# A Greasy Groove Ringed with Acid: Designing a Binder for a tRNA Nucleotidyltransferase

Some protein surfaces ask a binder for two things at once. This one has oily side chains that want to be covered, and a scatter of acidic ones that want a positive partner. A binder has to satisfy both with the same few helical turns.

The target is a tRNA nucleotidyltransferase from Gammaproteobacteria, and the chain used here may be just one domain of it. Enzymes of this family build or repair the CCA tail of tRNA.

Target sequence: MKDYLLSLLLDLDGIEQDPYYHPEGDALFHSLQVFQHAHQQSDQPLLWAAALFHDVGKACGSKEHDKVGADMLRGVLNERIVWLVEHHLDLLIAPSQTKRKLRKHSLQLKQLQQLRHWDLSGREFNAEVISPQQAITLLDPYFTQIVA

The binder is a small helical protein of 93 residues.

Starting binder sequence: SPAERRRRNARRRQRRARAILFKIEYAAEVQRKIDELQRQLAAGEGDAAEVAALIRRSERQYRLLLIAIGEGIIRLPRMIRENAEQDARDDAQ

This is the structural model for those sequences.
Amino acid sequence: MKDYLLSLLLDLDGIEQDPYYHPEGDALFHSLQVFQHAHQQSDQPLLWAAALFHDVGKACGSKEHDKVGADMLRGVLNERIVWLVEHHLDLLIAPSQTKRKLRKHSLQLKQLQQLRHWDLSGREFNAEVISPQQAITLLDPYFTQIVA
Amino acid sequence: SPAERRRRNARRRQRRARAILFKIEYAAEVQRKIDELQRQLAAGEGDAAEVAALIRRSERQYRLLLIAIGEGIIRLPRMIRENAEQDARDDAQ
């Protein structure tokens, strides 16, 4: 299980992103920055995992990487994490529709807003990041919460 | 420095190769899960609709794993060639 999750992160190494929107460059570096923001700014391991794995679908190409990433994680990670990954672009693409759909689901909306904030924050060119192995190690104490 | 670049590139090649191998291993686990679910469906074990849905989900997962493995297999030789070309340029300085 951990080896598979590690492999998904390692696939992101060297995947270039649009330099206009992503001055940080590769998708692994981005994912690690987003994880660090979530880990520093939240006490919710489900959000740390969602931040770490949100872009893993980019290994299969950029098209619908949110849906692809969710499918690669389905049955592996907790359903809430999969849901967060699957929907992590909704506030970008359709902010009003997303807020309307989640009007009676304030926790889910808050979590998407937090994840979106960290996703935008994880774009520093010169940030120091931990390794993907270290990120998974920080999740170890909470593995019963984050696995399916 | 060229030495630091060479070490970084070697680590990246190793990580790429490891990612391919871990996904191949997990794809074998998914195939075994599909085989067991198919046996359950044929034996009438469990809720047939639920078992059939799990089979479809696992088959999609298997296909995505094969795509990710294939992308890694394509990118690793390219990475090796690009690193060797950089090393040759560095050595020519």

On the target, Leu10, Val68 and Met72 supply much of the grease, Tyr4 adds an aromatic ring, and Asp3, Asp11, Asp13 and Asp71 supply the negative charge. The starting binder meets them with two helices. In helix 1, Arg12 and Lys23 form salt bridges with Asp13 and Asp11, while Phe22 and Tyr26 lie against the target's first helix. In helix 2, Arg60 pairs with Asp71, and Leu64 and Leu65 cover Met72 and Tyr4.

The structures are models and so are the outcomes: every statement about binding below is a prediction, not a measurement. Each step changed the best sequence so far, called the parent sequence.

## Val30Ala and Ala68Ser

The Val30Ala and Ala68Ser variant probably bound the target much worse than the parent sequence, which stayed unchanged. Val30, in helix 1, had no steady contact with the target, and neither did Ala30. Ala68, in helix 2, lay lightly against Asp11, Cys60 and Met72; Ser68 made a hydrogen bond to Asp11 instead. Elsewhere, Arg15 and Ala19 lost their packing on Leu10, and Lys23 lost a hydrogen bond to the backbone of Ser7. A polar serine may suit this partly greasy spot poorly, but the two mutations were not separated.

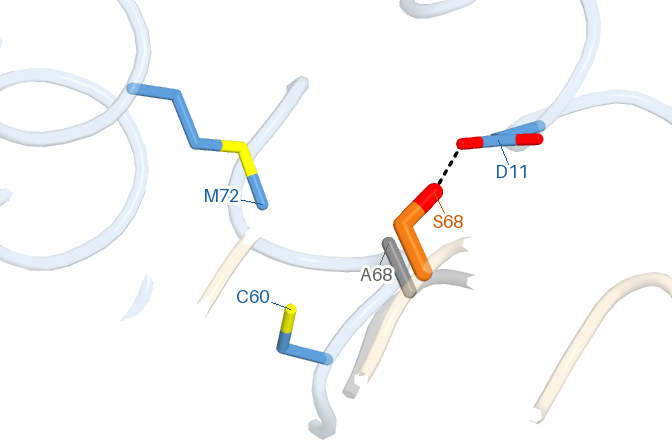
Ala68Ser in close-up, with the old side chain in gray, the new one in orange and target residues Asp11, Cys60 and Met72 in blue. These views use one predicted model apiece and draw its polar contacts as dashes; the text goes by what most predictions agree on, which may be fewer bonds.

## Gln61Tyr

The Gln61Tyr variant was predicted to engage the target much less strongly than the parent sequence did, so Gln61 was kept. This helix 2 residue made a hydrogen bond to the backbone of the target's Met72. With tyrosine there, the model gave no placement reliable enough to read contacts from. The larger aromatic side chain may simply have been too big for the space, though no contacts are available to test that idea.

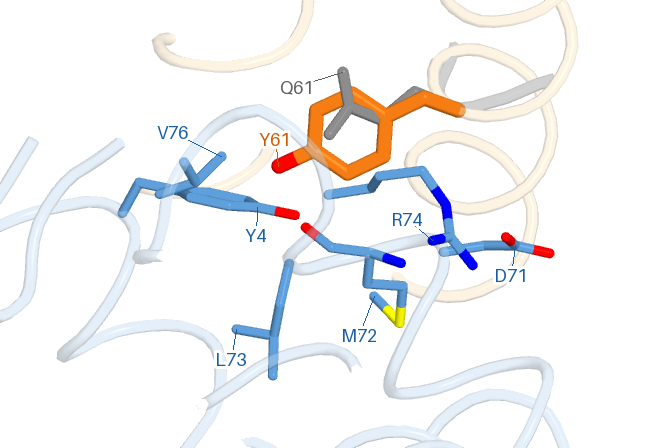
Gln61Tyr laid onto the earlier design's pose, near target residues Tyr4, Asp71, Met72 and Arg74.

## Gln61Leu

In the Gln61Leu variant, the bond with the target was predicted to be stronger than in the parent sequence, and Leu61 was carried forward. The mutation gave up glutamine's hydrogen bond to the backbone of Met72. Leu61 instead sat loosely beside Tyr4, Asp71 and Met72. Nearby, Phe22 shifted its packing from Ser7 to Tyr4, and Glu25 no longer lay close to the like-charged Asp3. A likely reason is that leucine, unlike glutamine, has no polar group to strip of water beside Tyr4 and Met72.

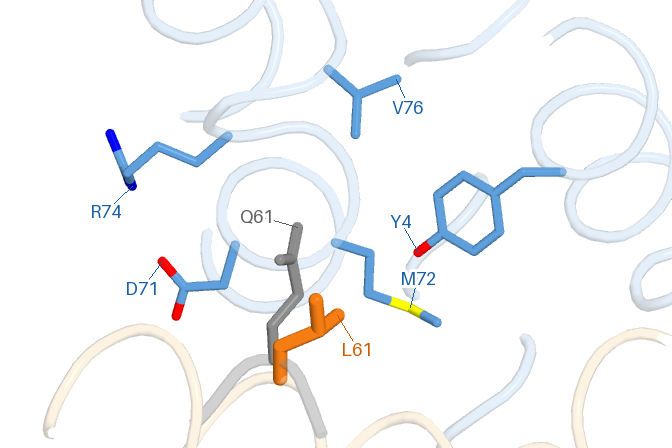
Gln61Leu in close-up, with target residues Tyr4, Asp71, Met72, Arg74 and Val76.

## Leu65Met

The Leu65Met variant probably bound the target worse than the parent sequence, so Leu65 stayed. Both side chains, in helix 2, packed on the target's Tyr4, and no other contact changed. The contacts therefore do not explain the result. One possibility is that methionine, the more flexible side chain, paid more to be held still against the ring.

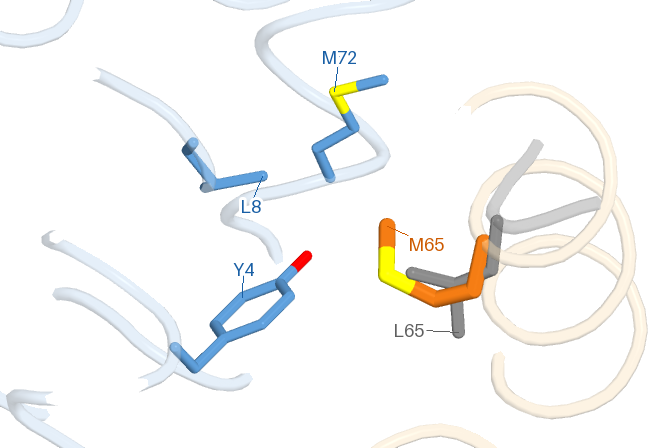
Leu65Met in close-up, with target residues Tyr4, Leu8 and Met72.

## Phe22Ile and Asn83His

The Phe22Ile and Asn83His variant was predicted to engage the target more strongly than the parent sequence did, and both mutations were carried forward. In helix 1, Phe22 had packed on Asp3 and Tyr4; Ile22 packed on Asp3 and Ser7. Position 83, in helix 2, had no steady contact with the target before or after. The smaller, non-aromatic isoleucine may have fitted better beside Ser7. That makes position 22 the likelier source of the gain, but His83 was never tested alone.

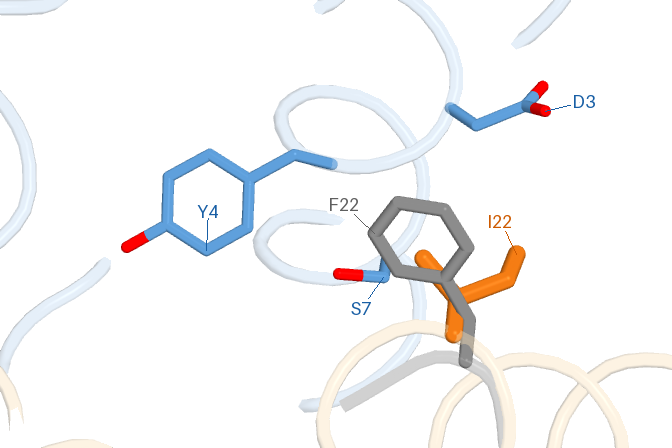
Phe22Ile in close-up, with target residues Asp3, Tyr4 and Ser7.

## Arg16Met, Arg60Ser and Glu71Gln

In the Arg16Met, Arg60Ser and Glu71Gln variant, the bond with the target was predicted to be weaker than in the parent sequence, and none of the three was kept. Arg16 had held Asp11 through a salt bridge, packing and a hydrogen bond to its backbone; Met16 only grazed Asp13. Arg60 had paired with Asp71, while Ser60 reached nothing steadily. Position 71 stayed loosely near Ala59 either way. Arg75 picked up hydrogen bonds to the backbones of Asp11 and Asp13, evidently not enough to compensate. Losing two positive charges among acids is a reasonable explanation, though the shares of the three mutations are unknown.

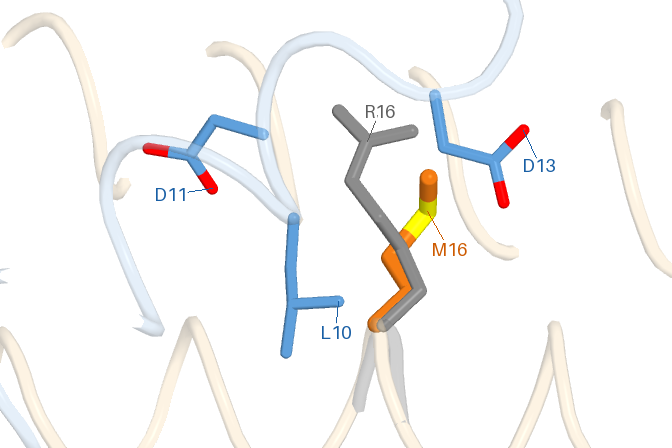
Arg16Met in close-up, with target residues Leu10, Asp11 and Asp13.

## Arg16Lys and Leu64Tyr

The Arg16Lys and Leu64Tyr variant probably bound the target worse than the parent sequence, which was left alone. Lys16 kept its positive charge but only skimmed Leu10, Asp11 and Asp13, without arginine's salt bridge to Asp11. In helix 2, Leu64 had packed on Val68 and Met72; Tyr64 covered those and also Cys60 and Asp71. So wider contact did not bring a better prediction. Tyrosine's bulk and polar hydroxyl may fit this greasy surface less well, but this step alone could not separate the two mutations.

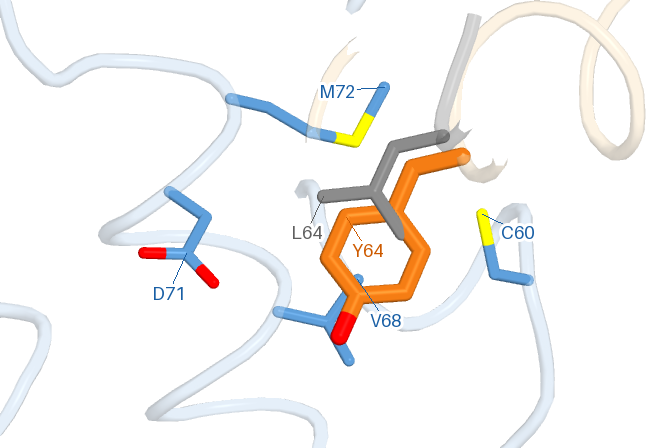
Leu64Tyr in close-up, with target residues Cys60, Val68, Asp71 and Met72.

## Tyr26Met and Arg75Trp

The Tyr26Met and Arg75Trp variant was predicted to engage the target much less strongly than the parent sequence did, and both mutations were dropped. Tyr26, in helix 1, had packed on the target's Tyr4, and Arg75, in helix 2, on Ile15. The variant's modeled placement was too uncertain to show what replaced those contacts. It removed an aromatic ring and a positive charge together, and either loss could matter.

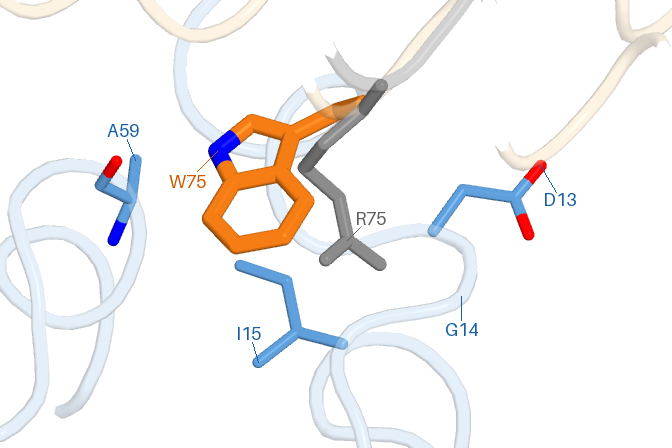
Arg75Trp laid onto the earlier design's pose, near target residues Asp13, Gly14, Ile15 and Ala59.

## Glu25Ile, Tyr26Phe and Ala68Ser

In the Glu25Ile, Tyr26Phe and Ala68Ser variant, the bond with the target was predicted to be weaker than in the parent sequence, so all three were set aside. Position 25 made no steady contact with either residue, and Phe26 packed on Tyr4 just as Tyr26 had. Ser68 again made a hydrogen bond to Asp11, where alanine had rested lightly among Asp11, Ala59, Cys60 and Met72. Lys23 and Leu64 even gained some packing. As before, a polar group at position 68 may have cost more than its hydrogen bond returned, but the trio was not taken apart.

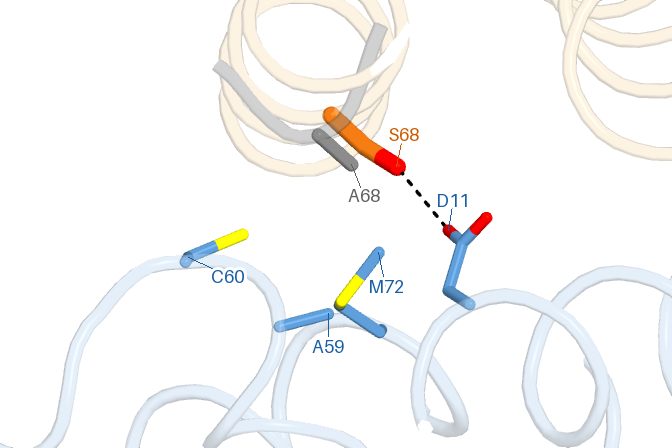
Ala68Ser in close-up on the later parent sequence, with target residues Asp11, Ala59, Cys60 and Met72.

## Leu61Pro

The Leu61Pro variant probably bound the target worse than the parent sequence, and Leu61 stayed. Pro61 lay loosely near Asp71 and Arg74, away from Tyr4 and Met72. Arg12 gained a salt bridge with the target's Asp26, but Arg16, Ala19 and Arg57 lost packing on Asp11, Leu10 and Arg74. Proline tends to disrupt a helix, which would fit changes this widespread.

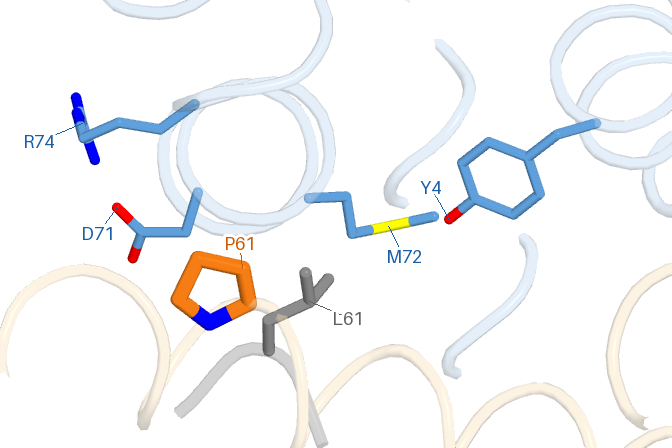
Leu61Pro in close-up, with target residues Tyr4, Asp71, Met72 and Arg74.

## Arg16Lys

The Arg16Lys variant was predicted to engage the target about as strongly as the parent sequence did, and Arg16 remained. Arginine's salt bridge with Asp11 gave way to lysine's hydrogen bonds to the backbones of Leu10, Asp11 and Asp13. Both side chains are positive, which probably explains the even result. It also suggests that Leu64Tyr was the costly half of the earlier pair.

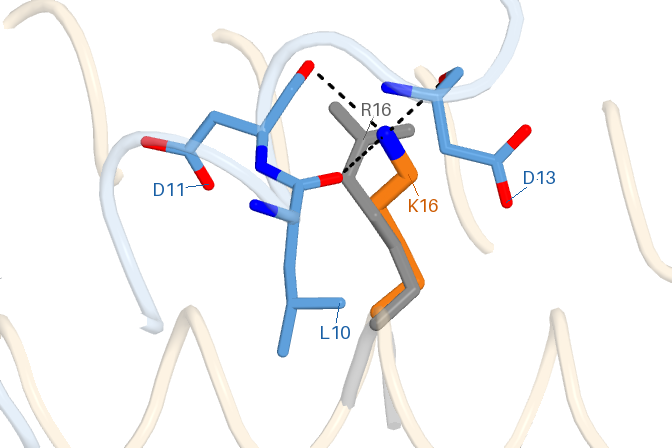
Arg16Lys in close-up, with target residues Leu10, Asp11 and Asp13.

## Tyr26Phe

In the Tyr26Phe variant, the bond with the target was predicted to be about as strong as in the parent sequence, which kept Tyr26. The two side chains differ by one hydroxyl, and both packed on the target's Tyr4. Lys23 and Leu64 gained packing on Tyr4 and Asp71. The aromatic ring seems to be what counts here, with the hydroxyl adding little.

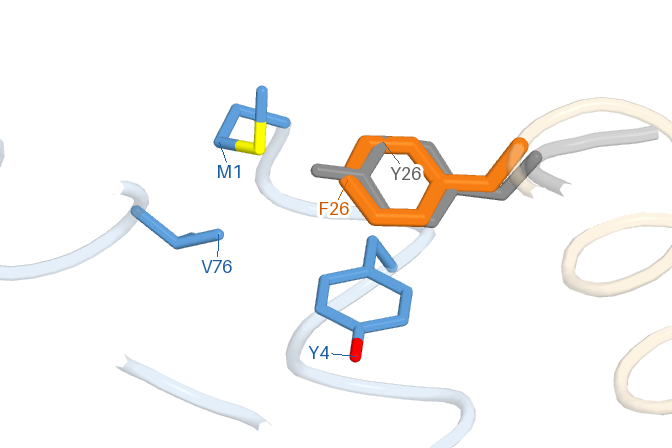
Tyr26Phe in close-up, with target residues Met1, Tyr4 and Val76.

## Arg57Asp

The Arg57Asp variant probably bound the target about as well as the parent sequence, and Arg57 was retained. This helix 2 residue packed on the target's Arg74 in both forms. Aspartate put an opposite charge there, yet no salt bridge appeared. Lys23 and Leu64 gained packing, while Arg16 lost its hydrogen bond to the backbone of Asp11. Those small shifts may have offset one another.

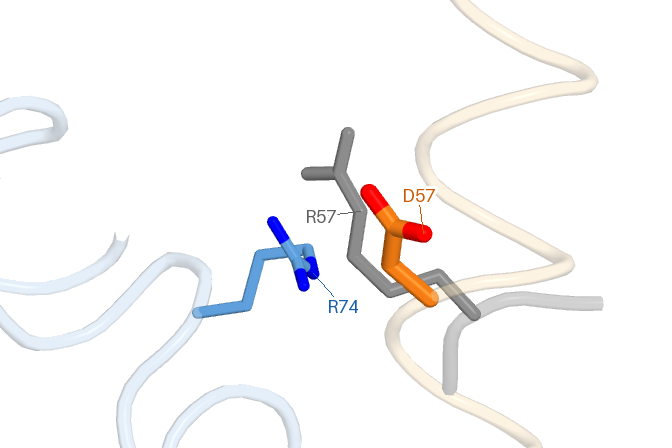
Arg57Asp in close-up, with target residue Arg74.

## Arg15Ser

The Arg15Ser variant was predicted to engage the target about as strongly as the parent sequence did, so Arg15 stayed. Both residues packed on Leu10 from helix 1. Arg15 had no salt bridge to lose, which may be why a short, neutral side chain served equally well.

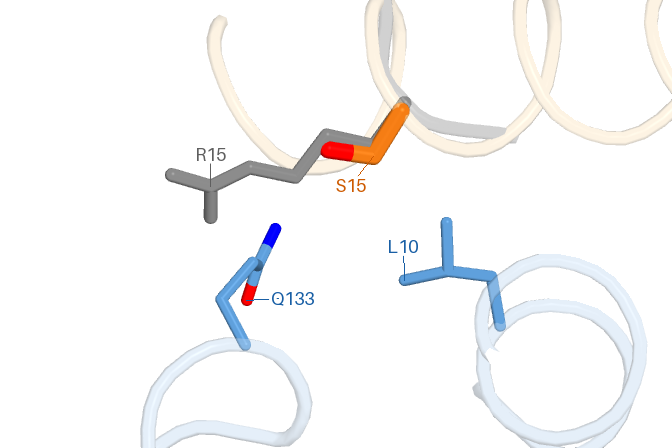
Arg15Ser in close-up, with target residues Leu10 and Gln133.

## Arg12Val

In the Arg12Val variant, the bond with the target was predicted to be weaker than in the parent sequence, and Arg12 was kept. Arg12 had formed a salt bridge with Asp13; Val12 made no steady contact. Arg16 also lost its hold on Asp11. An uncharged side chain cannot answer the acid at Asp13, the likeliest reason for the drop.

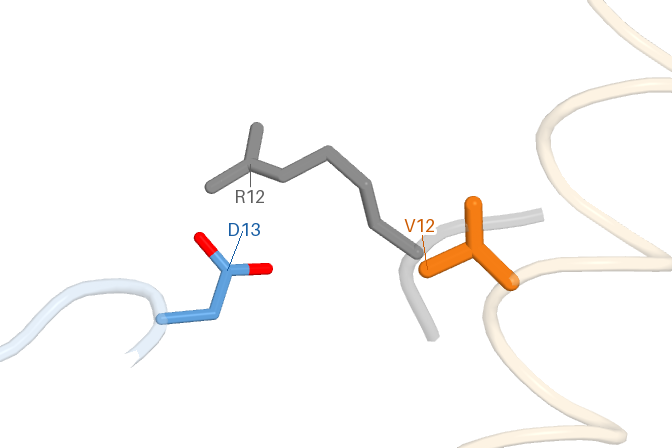
Arg12Val in close-up, with target residue Asp13.

## Ile22Leu, Lys23Glu and Arg75Glu

The Ile22Leu, Lys23Glu and Arg75Glu variant probably bound the target much worse than the parent sequence, and all three were rejected. Ile22 had packed on Asp3 and Ser7, Lys23 had bridged to Asp11 and hydrogen-bonded to Ser7, and Arg75 had packed on Ile15. No trustworthy arrangement emerged for the variant, so its new contacts are unknown. Placing Glu23 where lysine had met Asp11 would set two negative charges against each other, a plausible cause, but the mutations were only tried together.

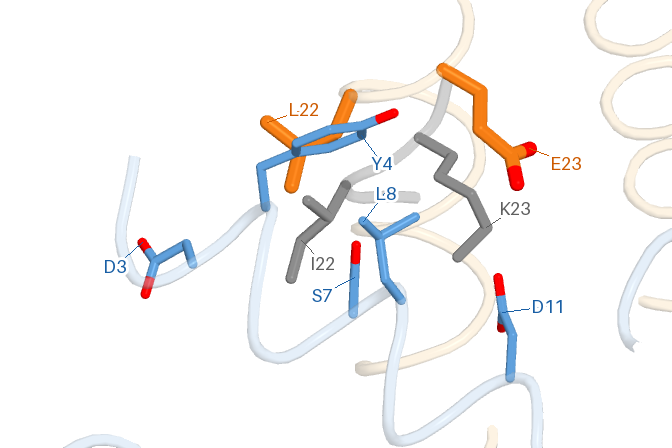
Lys23Glu and Ile22Leu in close-up, with target residues Asp3, Tyr4, Ser7, Leu8 and Asp11.

## Arg15Asp, Arg16Lys and Tyr26Phe

The Arg15Asp, Arg16Lys and Tyr26Phe variant was predicted to engage the target more strongly than the parent sequence did, and all three mutations were carried forward. Asp15 still packed on Leu10. Lys16 made hydrogen bonds to the backbones of Leu10, Asp11 and Asp13, and Phe26 kept its place on Tyr4. Lys23 and Leu64 gained packing on Tyr4 and Asp71. Arg16Lys and Tyr26Phe had each been neutral alone, so the gain came from Arg15Asp or from the combination. The contacts do not say which, and nearby acids would not have made aspartate an obvious fit.

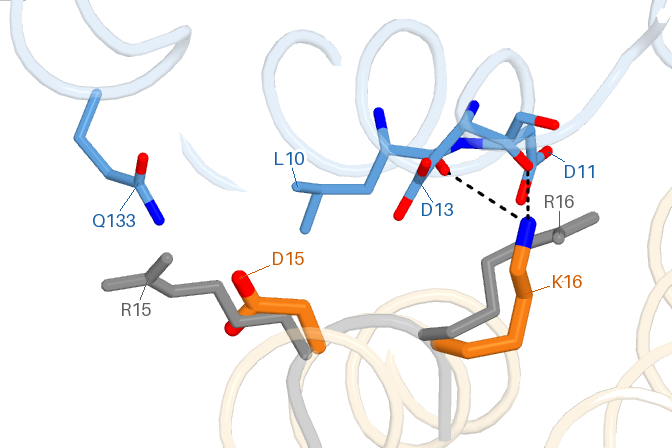
Arg16Lys and Arg15Asp in close-up, with target residues Leu10, Asp11, Asp13 and Gln133.

## The best design

This last variant was the best overall, predicted to bind much more strongly than the starting binder. It carries Arg15Asp, Arg16Lys, Phe22Ile, Tyr26Phe, Gln61Leu and Asn83His.

Final binder sequence: SPAERRRRNARRRQDKARAILIKIEFAAEVQRKIDELQRQLAAGEGDAAEVAALIRRSERLYRLLLIAIGEGIIRLPRMIREHAEQDARDDAQ

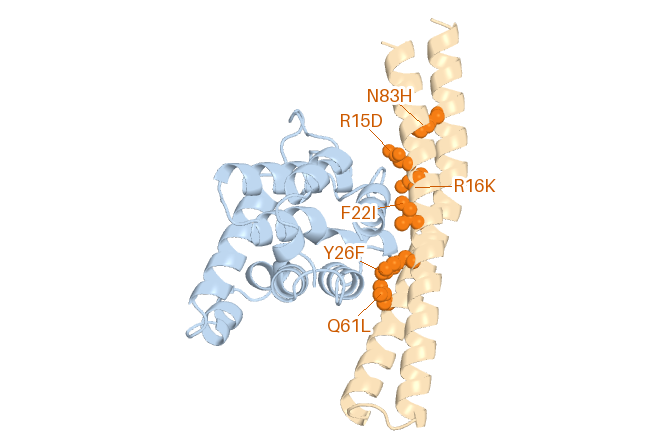
The whole final complex, with the target in pale blue, the binder in pale orange and the side chains that differ from the start as orange spheres.

## What this target wants from a binder

The predictions favor positive charge where helix 1 meets the target's acids. Arg12 has the clearest case: replacing it with valine alone weakened predicted binding to Asp13's side of the site. Position 16 accepts arginine or lysine. Lys23 facing Asp11 and Arg60 facing Asp71 look valuable too, though their replacements were tested only alongside other mutations. The same doubt covers Arg75, where both tryptophan and glutamate appeared in variants that fared much worse.

Beside Tyr4 and Met72, the predictions favor compact, greasy side chains. Leucine at 61 did better than glutamine, tyrosine or proline, and leucine at 65 did better than methionine. Leu64 also looks preferable to tyrosine. Position 26 wants an aromatic ring, with or without a hydroxyl; methionine there was tried only with another mutation. Isoleucine at 22 appears to suit the surface by Asp3 and Ser7, and alanine at 68 looks safer than serine, but neither was isolated.

Positions 15 and 57 are more forgiving, and even accept aspartate, so negative charge is not harmful everywhere. What to avoid is losing the positive partners of the target's acids, putting bulk or a helix breaker at position 61, and assuming that an extra contact or hydrogen bond means tighter binding. Ser68 and Tyr64 both gained contacts in variants predicted to bind worse.